# A nanobody against a thioredoxin family protein

The surface covered by this nanobody took in a strand, its neighboring loops and one face of a helix on a thioredoxin family protein from Comamonadaceae. All structures and effects on binding described here were computed rather than measured.

Target: MDEGTREIGPRLWVIALCAGWCGVCRDWRPAFLATARAHPEWRFAWVDVEDEDEAMGGVDITTFPSVLIARGREALFFGAIGPSQAALERLASALENQPALLPGDAQALLERLLPEVLPRTST

Starting nanobody: QVQLQESGGGLVQAGGSLRLSCAASGNTSSLLNAGWYRQAPGKEREFVAAIYFIDLTIYADSVKGRFTISRDNAKNTVYLQMNSLKPEDTAVYYCASLVQPYWGQGTQVTVSS

The two are predicted to dock like this:
Amino acid sequence: MDEGTREIGPRLWVIALCAGWCGVCRDWRPAFLATARAHPEWRFAWVDVEDEDEAMGGVDITTFPSVLIARGREALFFGAIGPSQAALERLASALENQPALLPGDAQALLERLLPEVLPRTST
Amino acid sequence: QVQLQESGGGLVQAGGSLRLSCAASGNTSSLLNAGWYRQAPGKEREFVAAIYFIDLTIYADSVKGRFTISRDNAKNTVYLQMNSLKPEDTAVYYCASLVQPYWGQGTQVTVSS
Repeated sequence: MDEGTREIGPRLWVIALCAGWCGVCRDWRPAFLATARAHPEWRFAWVDVEDEDEAMGGVDITTFPSVLIARGREALFFGAIGPSQAALERLASALENQPALLPGDAQALLERLLPEVLPRTST
Repeated sequence: QVQLQESGGGLVQAGGSLRLSCAASGNTSSLLNAGWYRQAPGKEREFVAAIYFIDLTIYADSVKGRFTISRDNAKNTVYLQMNSLKPEDTAVYYCASLVQPYWGQGTQVTVSS
């Protein structure tokens, strides 16, 4: 165990919120996975919102793809994103370094996903 | 309550330019993260451009270099400058707030060849 070389601070969660029937999401997934490979310092999850309907808790995603980005247990951004690797990398990097304005239901959604959904859907 | 209103659409010849506007009424923070989407007849709505709170701008590959998204915070307005328009840009263009999405009613853009 070499914990002395770990970077300080909580790791970023980058959570895709997509549906299996969504063609844009299916086409975007390779870019999402490429981003995950390029950023081992971040944690990635691909959440199918219909598979995880209970955890979504009435939150309705009307624009795909959407992302929930968090620093540790603090939700930083919840919203739609352009379906490209560059968009994801640039947005996540910007949020890692600066706070964002955040609606409260994003924090509640994050807290419902953290215990079981995110560990199971991590990539 | 947030309402988004698009304007600036119309008929234009290929190679021409248009500037779309999206004004928000109500919560002035609603356009901190804003985007443009478009939908052509018989096609799904597709992403065009976004501007985020740190002035990060993102474009679909099909419009990159031709379209520019910008924001005027004093007017609570987001713009889409569309240059070098092509017939395939013909669509209804929708403005959206990207966090807790609210949508405008859309404005028609028609590019004739």

Residues are numbered sequentially along each chain, not by an antibody scheme. At the outset, the binder's CDR2 lay against the target's Phe77 and its helix from Ala87 to Leu95, CDR3 met the strand at Ala80, and framework aromatics covered the target's Thr63, Gly82 and Pro83. Each mutant was made from the best design so far, called the parent, and compared with it.

## 1. Positions 32, 53 and 58

Lysine in place of Leu32, tyrosine in place of Phe53 and aspartate in place of Ile58 seemed to enhance predicted affinity. In CDR2, Phe53 had rested against the target's Leu95 and Ala100. Tyr53 kept Leu95, reached Phe77 and hydrogen-bonded to the backbone of Leu76. Ile58 had merely leaned on the target's Ala87 and Arg90, whereas Asp58 formed a salt bridge with that arginine and a hydrogen bond to Ser84. Lys32, in CDR1, made no lasting contact. The binder's Tyr52 also gained the target's Ile81 but lost a hydrogen bond to the Ala80 backbone. No swap could be credited alone, and all three passed into the new parent.

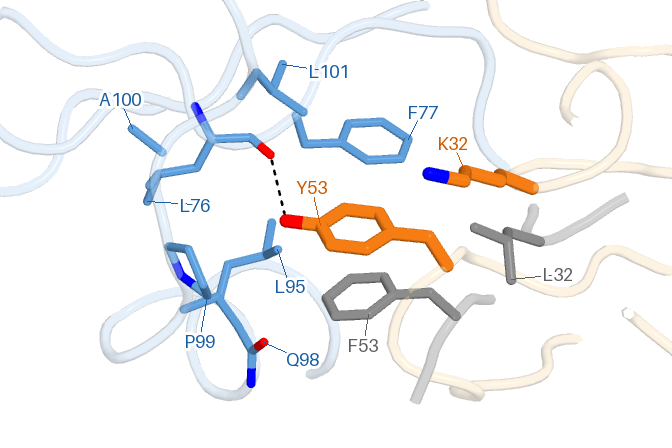
Tyr53 and Lys32 (orange) replace Phe53 and Leu32 (gray) near the target's Leu76, Phe77, Leu95 and Leu101 (blue). Each close-up shows one of several predicted models, with close polar atoms joined by dashes; the text goes by what most predictions agree on, which may be fewer bonds.

## 2. Positions 53, 58 and 98

With phenylalanine in place of Tyr53, tyrosine in place of Asp58 and methionine in place of Leu98, predicted affinity moved sharply downward. The mutant could not be placed reliably on the target. It had given up the hydroxyl at 53 and the charge that complemented the target's Arg90, and had altered the CDR3 residue lying on the target's Ala80. Any of these could have contributed.

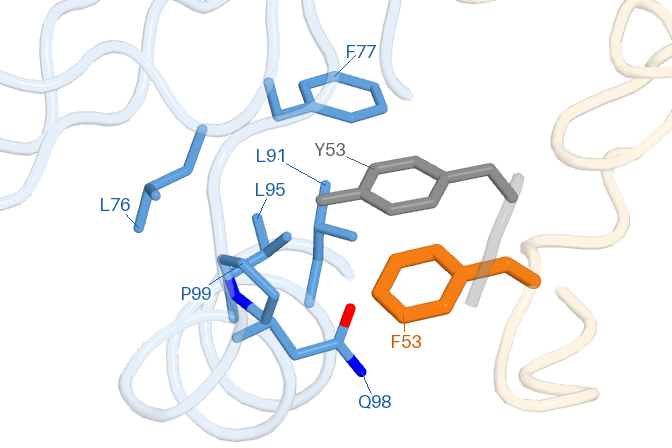
Phenylalanine replaces Tyr53 near the target's Leu76, Phe77 and Leu95.

## 3. Positions 53 and 99

Next came arginine in place of Tyr53 and phenylalanine in place of Val99. The pair was predicted to hurt binding badly, and no dependable complex emerged. The swaps brought a positive charge toward the target's nonpolar Phe77 and Leu95, and a large ring where valine had touched its Phe78. Either might have fitted poorly.

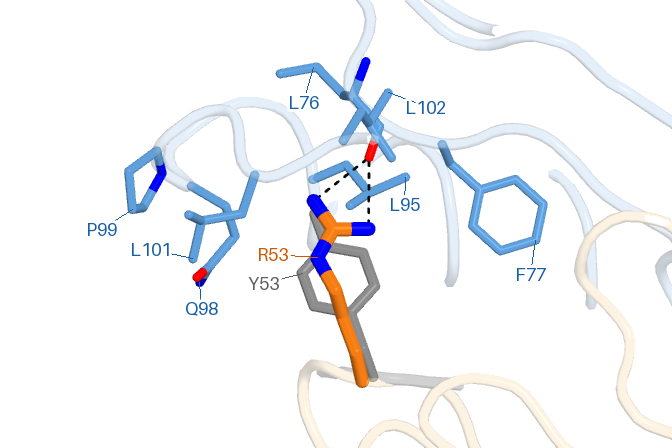
Arginine replaces Tyr53 beside the target's Leu76, Phe77 and Leu95.

## 4. Positions 52 and 98

Leucine in place of Tyr52, with isoleucine in place of Leu98, seemed to diminish predicted affinity greatly. The binding geometry was left uncertain. In the parent, Tyr52 lay against the target's Phe77, Ile81 and Leu91 and hydrogen-bonded to the Gly82 backbone, while the main chain of Leu98 paired with the target's Ala80. Both swaps stayed hydrophobic, suggesting that hydrophobicity alone was not enough.

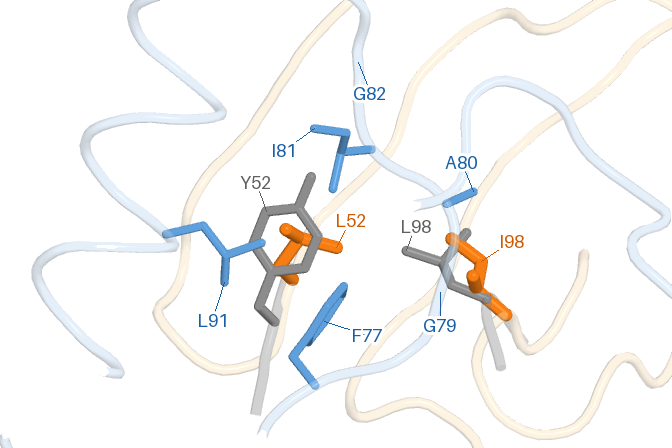
Leucine replaces Tyr52 and isoleucine replaces Leu98 along the target's Phe77, Ala80, Ile81 and Leu91.

## 5. Positions 56 and 58

With isoleucine in place of Leu56 and lysine in place of Asp58, modelled affinity fell steeply. No trustworthy arrangement was found. Lysine would have set a positive charge against the target's Arg90, a plausible source of repulsion, although the reshaped side chain at 56, where leucine had covered the target's Arg90 and Leu91, could also have mattered.

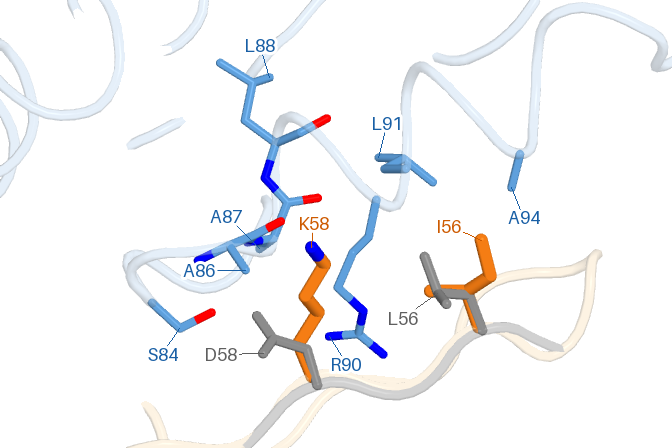
Lys58 and Ile56, laid onto the parent's pose, appear near the target's Ser84, Arg90 and Leu91.

## 6. Position 52

Consider proline in place of Tyr52. It was predicted to hurt binding severely, leaving no credible pose. Proline has neither the reach to span the target's Phe77, Ile81 and Leu91 nor a hydroxyl, and it constrains the backbone. Lost contact and a distorted CDR2 were both possible explanations.

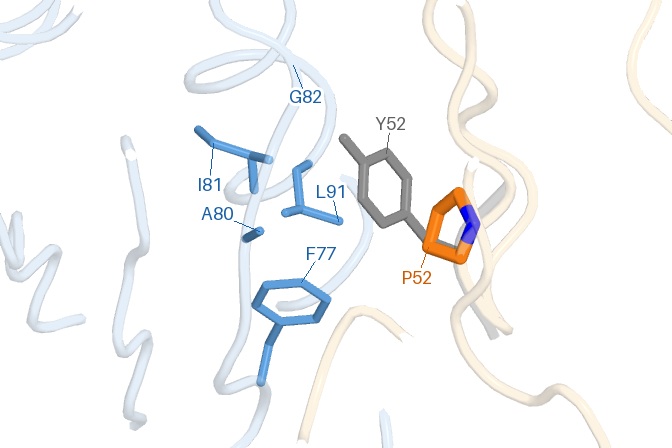
Proline in place of Tyr52 is laid onto the parent's pose by the target's Phe77, Ile81 and Leu91.

## 7. Positions 53, 57 and 98

Tryptophan in place of Tyr53, leucine in place of Thr57 and methionine in place of Leu98 seemed to weaken predicted affinity greatly. Trp53 held the target's Leu95 but lost Leu76 and Phe77. The backbone hydrogen bond from position 57 to the target's Arg90 vanished, as did the Asp58 salt bridge and the contact of Ile54 with the target's Gln98. Met98 preserved the pairing with the target's Ala80 and added Ile81, so the damage appeared to lie mainly along CDR2.

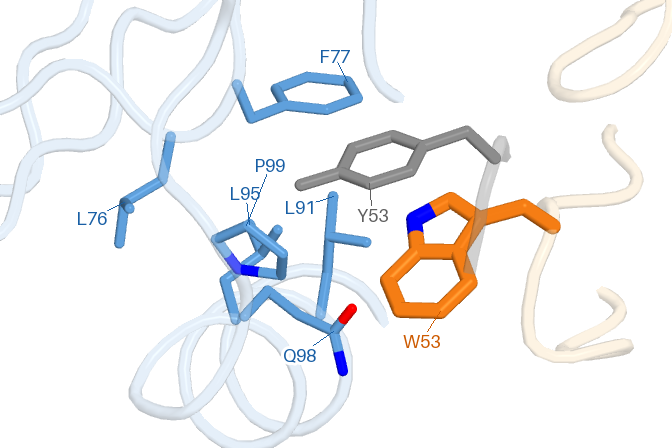
Tryptophan replaces Tyr53 near the target's Leu76, Phe77 and Leu95.

## 8. Position 54

With valine in place of Ile54, computed affinity dropped a long way. The mutant had no well-defined position on the target. Ile54 had fitted against the target's Ala94, Leu95 and Gln98, at the end of the helix. Valine is only one carbon smaller, so the fit there probably depended on the full length of the side chain.

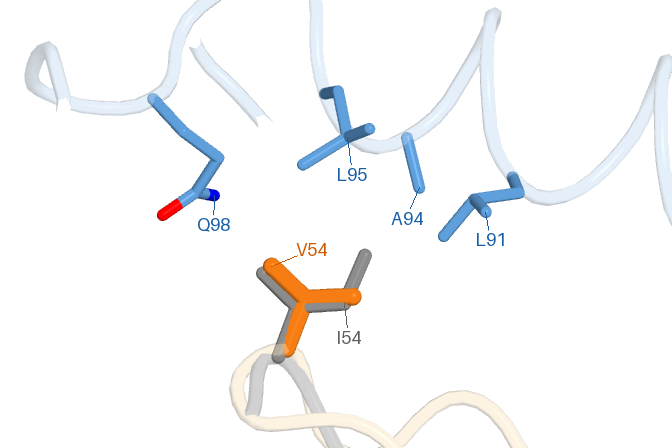
Valine in place of Ile54 is laid onto the parent's pose beside the target's Ala94, Leu95 and Gln98.

## 9. Positions 52, 59 and 101

Take phenylalanine in place of Tyr52, leucine in place of Tyr59 and isoleucine in place of Pro101. Together they were predicted to harm binding greatly. Phe52 still met the target's Phe77 and Ile81 but lost Leu91 and the hydrogen bond to Gly82. The binder's Tyr53 and Ile54 also slipped from the target's Leu95 and Gln98, respectively. Neither Leu59 nor Ile101 engaged the target. The missing hydroxyl was a possible cause, though it was not tested alone.

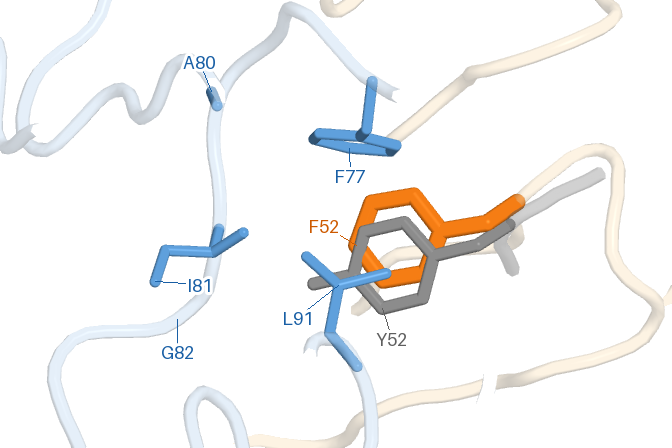
Phenylalanine replaces Tyr52 among the target's Phe77, Ile81, Gly82 and Leu91.

## 10. Position 53

Glutamate in place of Tyr53 seemed to leave predicted affinity about intact. Yet Glu53 kept none of the tyrosine's contacts with the target's Leu76, Phe77 and Leu95, so the contacts did not explain the result. They were apparently dispensable, which cast doubt on their part in the earlier outcomes. The parent retained tyrosine.

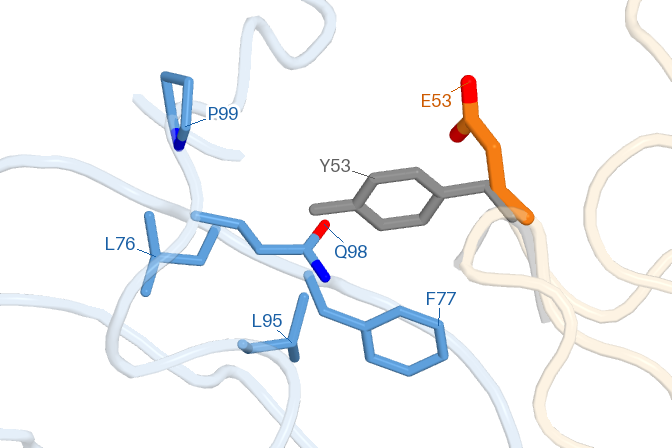
Glutamate replaces Tyr53 near the target's Leu76, Phe77 and Leu95.

## 11. Positions 53, 56 and 100

With arginine in place of Tyr53, tyrosine in place of Leu56 and arginine in place of Gln100, predicted affinity moved far downward. No reliable complex was obtained. Tyrosine may have crowded the helix at the target's Arg90 and Leu91, and the added positive charge may have been unwelcome. Gln100, in CDR3, had only grazed the target's Asp105.

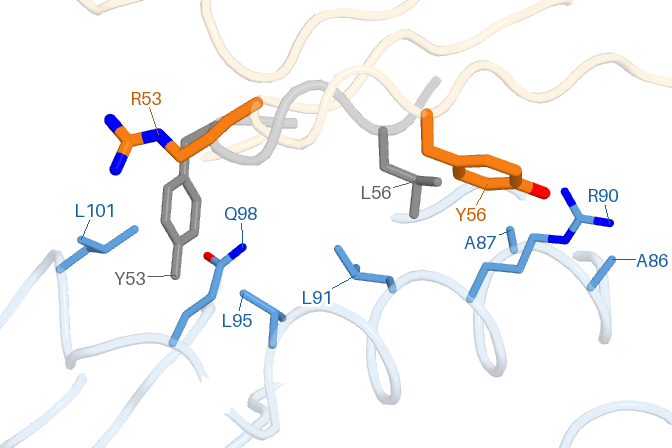
Arg53 and Tyr56 replace tyrosine and leucine near the target's Arg90, Leu91 and Leu95.

## 12. Positions 33, 53 and 99

This mutant carried proline in place of Asn33, valine in place of Tyr53 and threonine in place of Val99. It was predicted to bind less well. Pro33, in CDR1, touched the target's Phe77 as asparagine had. Val53 fell out of contact, and Thr99 only brushed the target's Phe78 and Gly79. Since glutamate had shed the contacts at 53 harmlessly, the looser fit at 99 or a stiffer CDR1 might have been responsible.

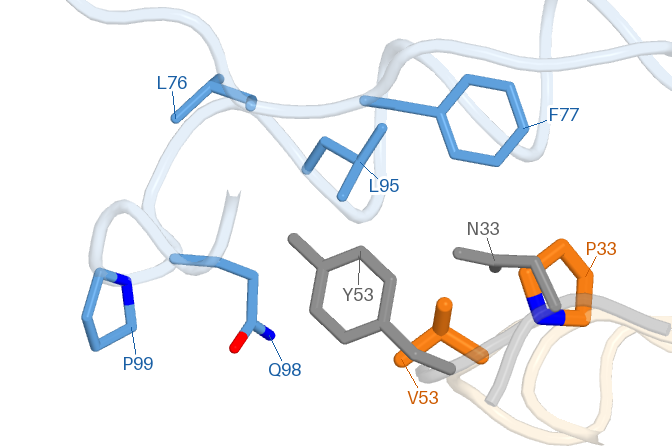
Val53 and Pro33 replace tyrosine and asparagine near the target's Leu76, Phe77 and Leu95.

## 13. Position 33

Leucine in place of Asn33 seemed to diminish predicted affinity markedly. The complex could no longer be modelled with confidence. Leucine might look a natural partner for the target's Phe77, but the site perhaps had room only for a more compact residue, such as asparagine or proline.

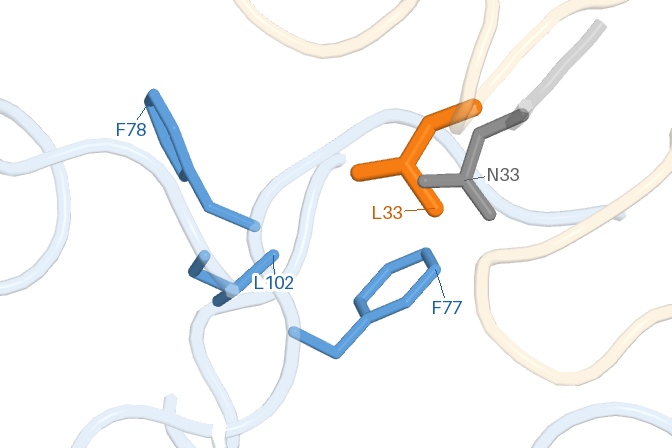
Leucine replaces Asn33 beside the target's Phe77 and Phe78.

## 14. Positions 52 and 59

With serine in place of Tyr52 and isoleucine in place of Tyr59, modelled affinity plunged. No convincing pose remained. Tyr59 had made no lasting target contact, which pointed toward position 52. Serine offered a hydroxyl there, but without the ring it probably could neither reach the target's Gly82 nor fill the space beside Phe77, Ile81 and Leu91.

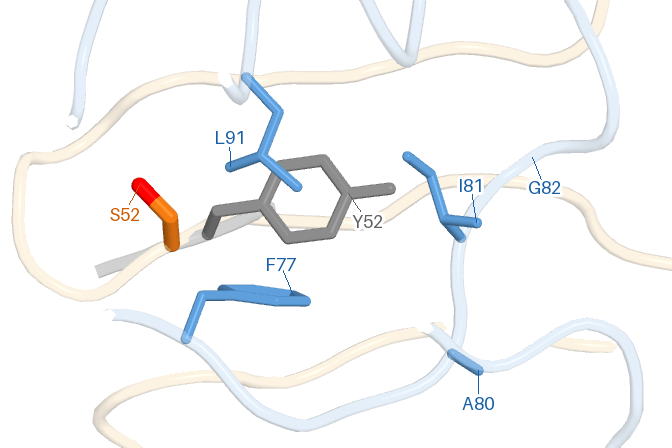
Serine replaces Tyr52 near the target's Phe77, Ile81, Gly82 and Leu91.

## 15. Positions 100 and 101

Consider tyrosine in place of Gln100 and serine in place of Pro101, both in CDR3. They were predicted to help binding. Proline had only skimmed the target's Thr62 and Thr63, whereas serine hydrogen-bonded to both threonines, including the Thr63 backbone. Tyr100 made no persistent contact. A polar partner for this polar loop was the likelier source of the gain, though the swaps were not separated. Both entered the new parent.

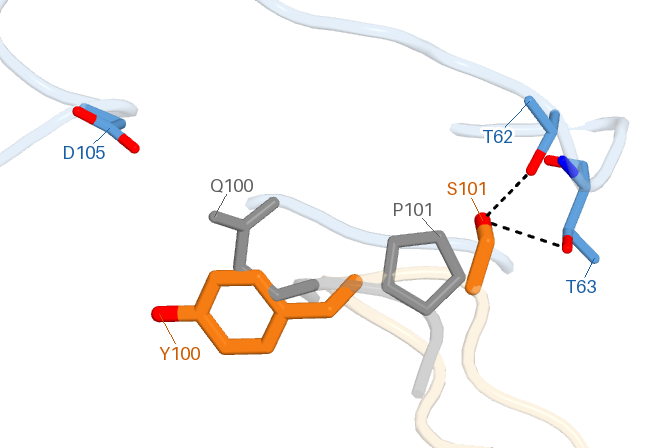
Ser101 and Tyr100 replace proline and glutamine near the target's Thr62, Thr63 and Asp105.

## 16. Position 99

Serine in place of Val99 seemed to enhance predicted affinity. Valine had simply rested on the target's Phe78, while serine hydrogen-bonded to that residue's backbone. A small polar side chain apparently suited the strand's exposed main chain. Threonine had not made this bond, perhaps because of its extra methyl or its accompanying swaps. This mutant became the parent.

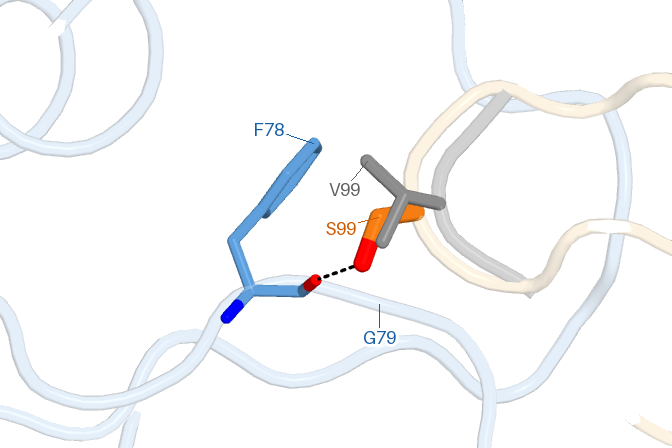
Serine replaces Val99 beside the target's Phe78 and Gly79.

## 17. Positions 54, 58 and 99

With glutamate in place of Ile54, threonine in place of Asp58 and valine in place of Ser99, predicted affinity fell sharply. The binder's placement became uncertain. The swaps put a charge by the target's nonpolar Ala94 and Leu95, and removed the groups that had bonded to its Arg90 and Phe78 backbone. Valine had been workable at 99 before, so the CDR2 swaps probably accounted for much of the loss.

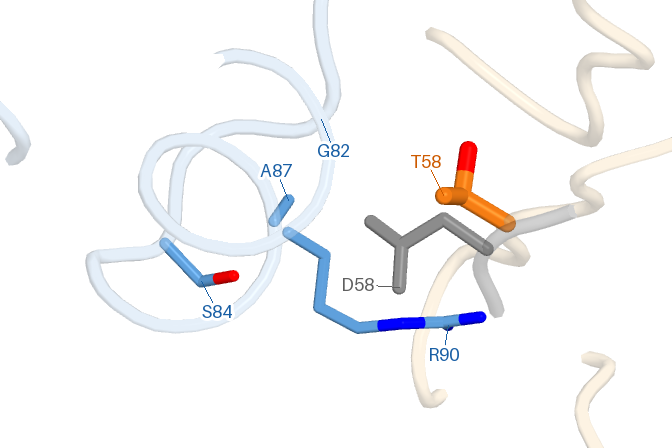
Threonine replaces Asp58 near the target's Ser84, Ala87 and Arg90.

## 18. Positions 33, 53 and 101

Take glutamate in place of Asn33, leucine in place of Tyr53 and asparagine in place of Ser101. They were predicted to hurt binding greatly, and gave no reliable structure. Glutamate brought length and charge to the target's Phe77, and asparagine may not have reproduced serine's hydrogen bond to its Thr62. The share of each swap, including Leu53, was unresolved.

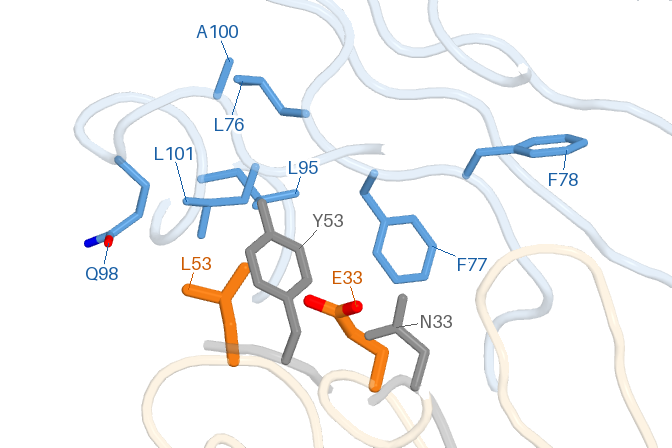
Leu53 and Glu33 replace tyrosine and asparagine near the target's Leu76, Phe77 and Leu95.

## 19. Position 98

Isoleucine in place of Leu98 seemed to diminish predicted affinity greatly. It still touched the target's Ala80, but their main chains were no longer hydrogen-bonded. Leucine and methionine, both unbranched at the beta carbon, had supported that pairing, so branching close to the backbone may have pushed it out of line.

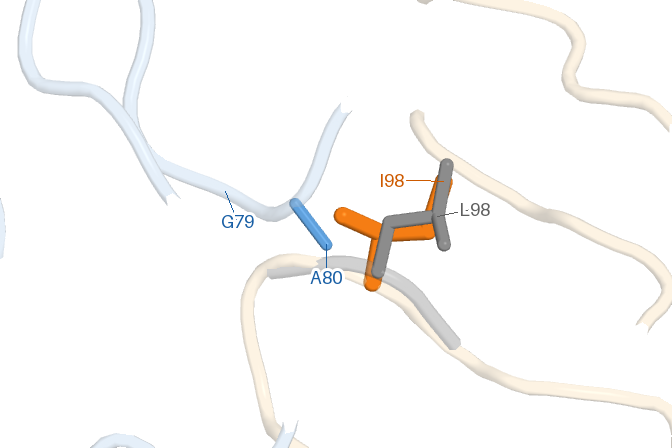
Isoleucine replaces Leu98 beside the target's Gly79 and Ala80.

## What the target wants from a binder

The best design was mutant 16, which carried Lys32, Tyr53, Asp58, Ser99, Tyr100 and Ser101. It was predicted to bind far better than the starting nanobody, with a confidently modelled interface.

Final nanobody: QVQLQESGGGLVQAGGSLRLSCAASGNTSSLKNAGWYRQAPGKEREFVAAIYYIDLTDYADSVKGRFTISRDNAKNTVYLQMNSLKPEDTAVYYCASLSYSYWGQGTQVTVSS

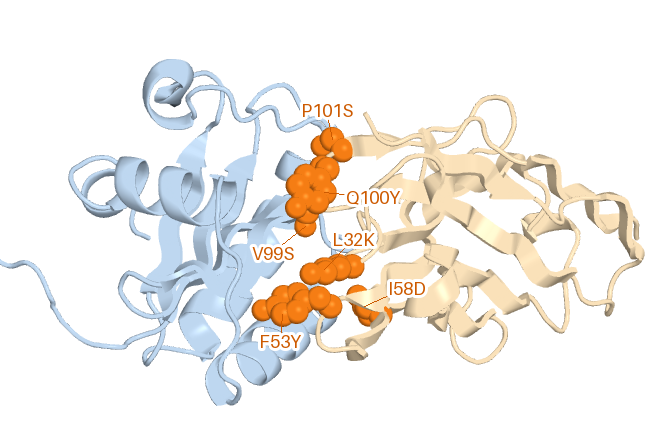
The final complex shows the target in pale blue and the binder in pale orange, with side chains that differ from the start as orange spheres.

The predictions favored a closely fitted CDR2, with tyrosine at 52 against the target's Phe77, Ile81 and Leu91, and isoleucine at 54 on its Ala94 and Leu95. Leu56, Thr57 and an acidic residue at 58 gathered around the target's Arg90, although none was tested alone. Position 53 accepted either tyrosine or glutamate.

In CDR3, they favored leucine at 98 for backbone pairing with the target's Ala80, and small hydroxyl side chains, Ser99 and Ser101, for its Phe78 backbone and Thr62. The compact Asn33 met the target's Phe77. The framework's Tyr37, Phe47 and Trp103, never varied, covered the target's Thr63, Gly82 and Pro83.

The predictions weighed against proline at 52, a shorter side chain at 54, leucine at 33 and isoleucine at 98. Evidence from combined swaps also argued, less firmly, against other replacements for Tyr52 and against positive charge facing the target's Arg90. On this surface, even conservative hydrophobic swaps were predicted to be costly, while every gain came with new polar contacts.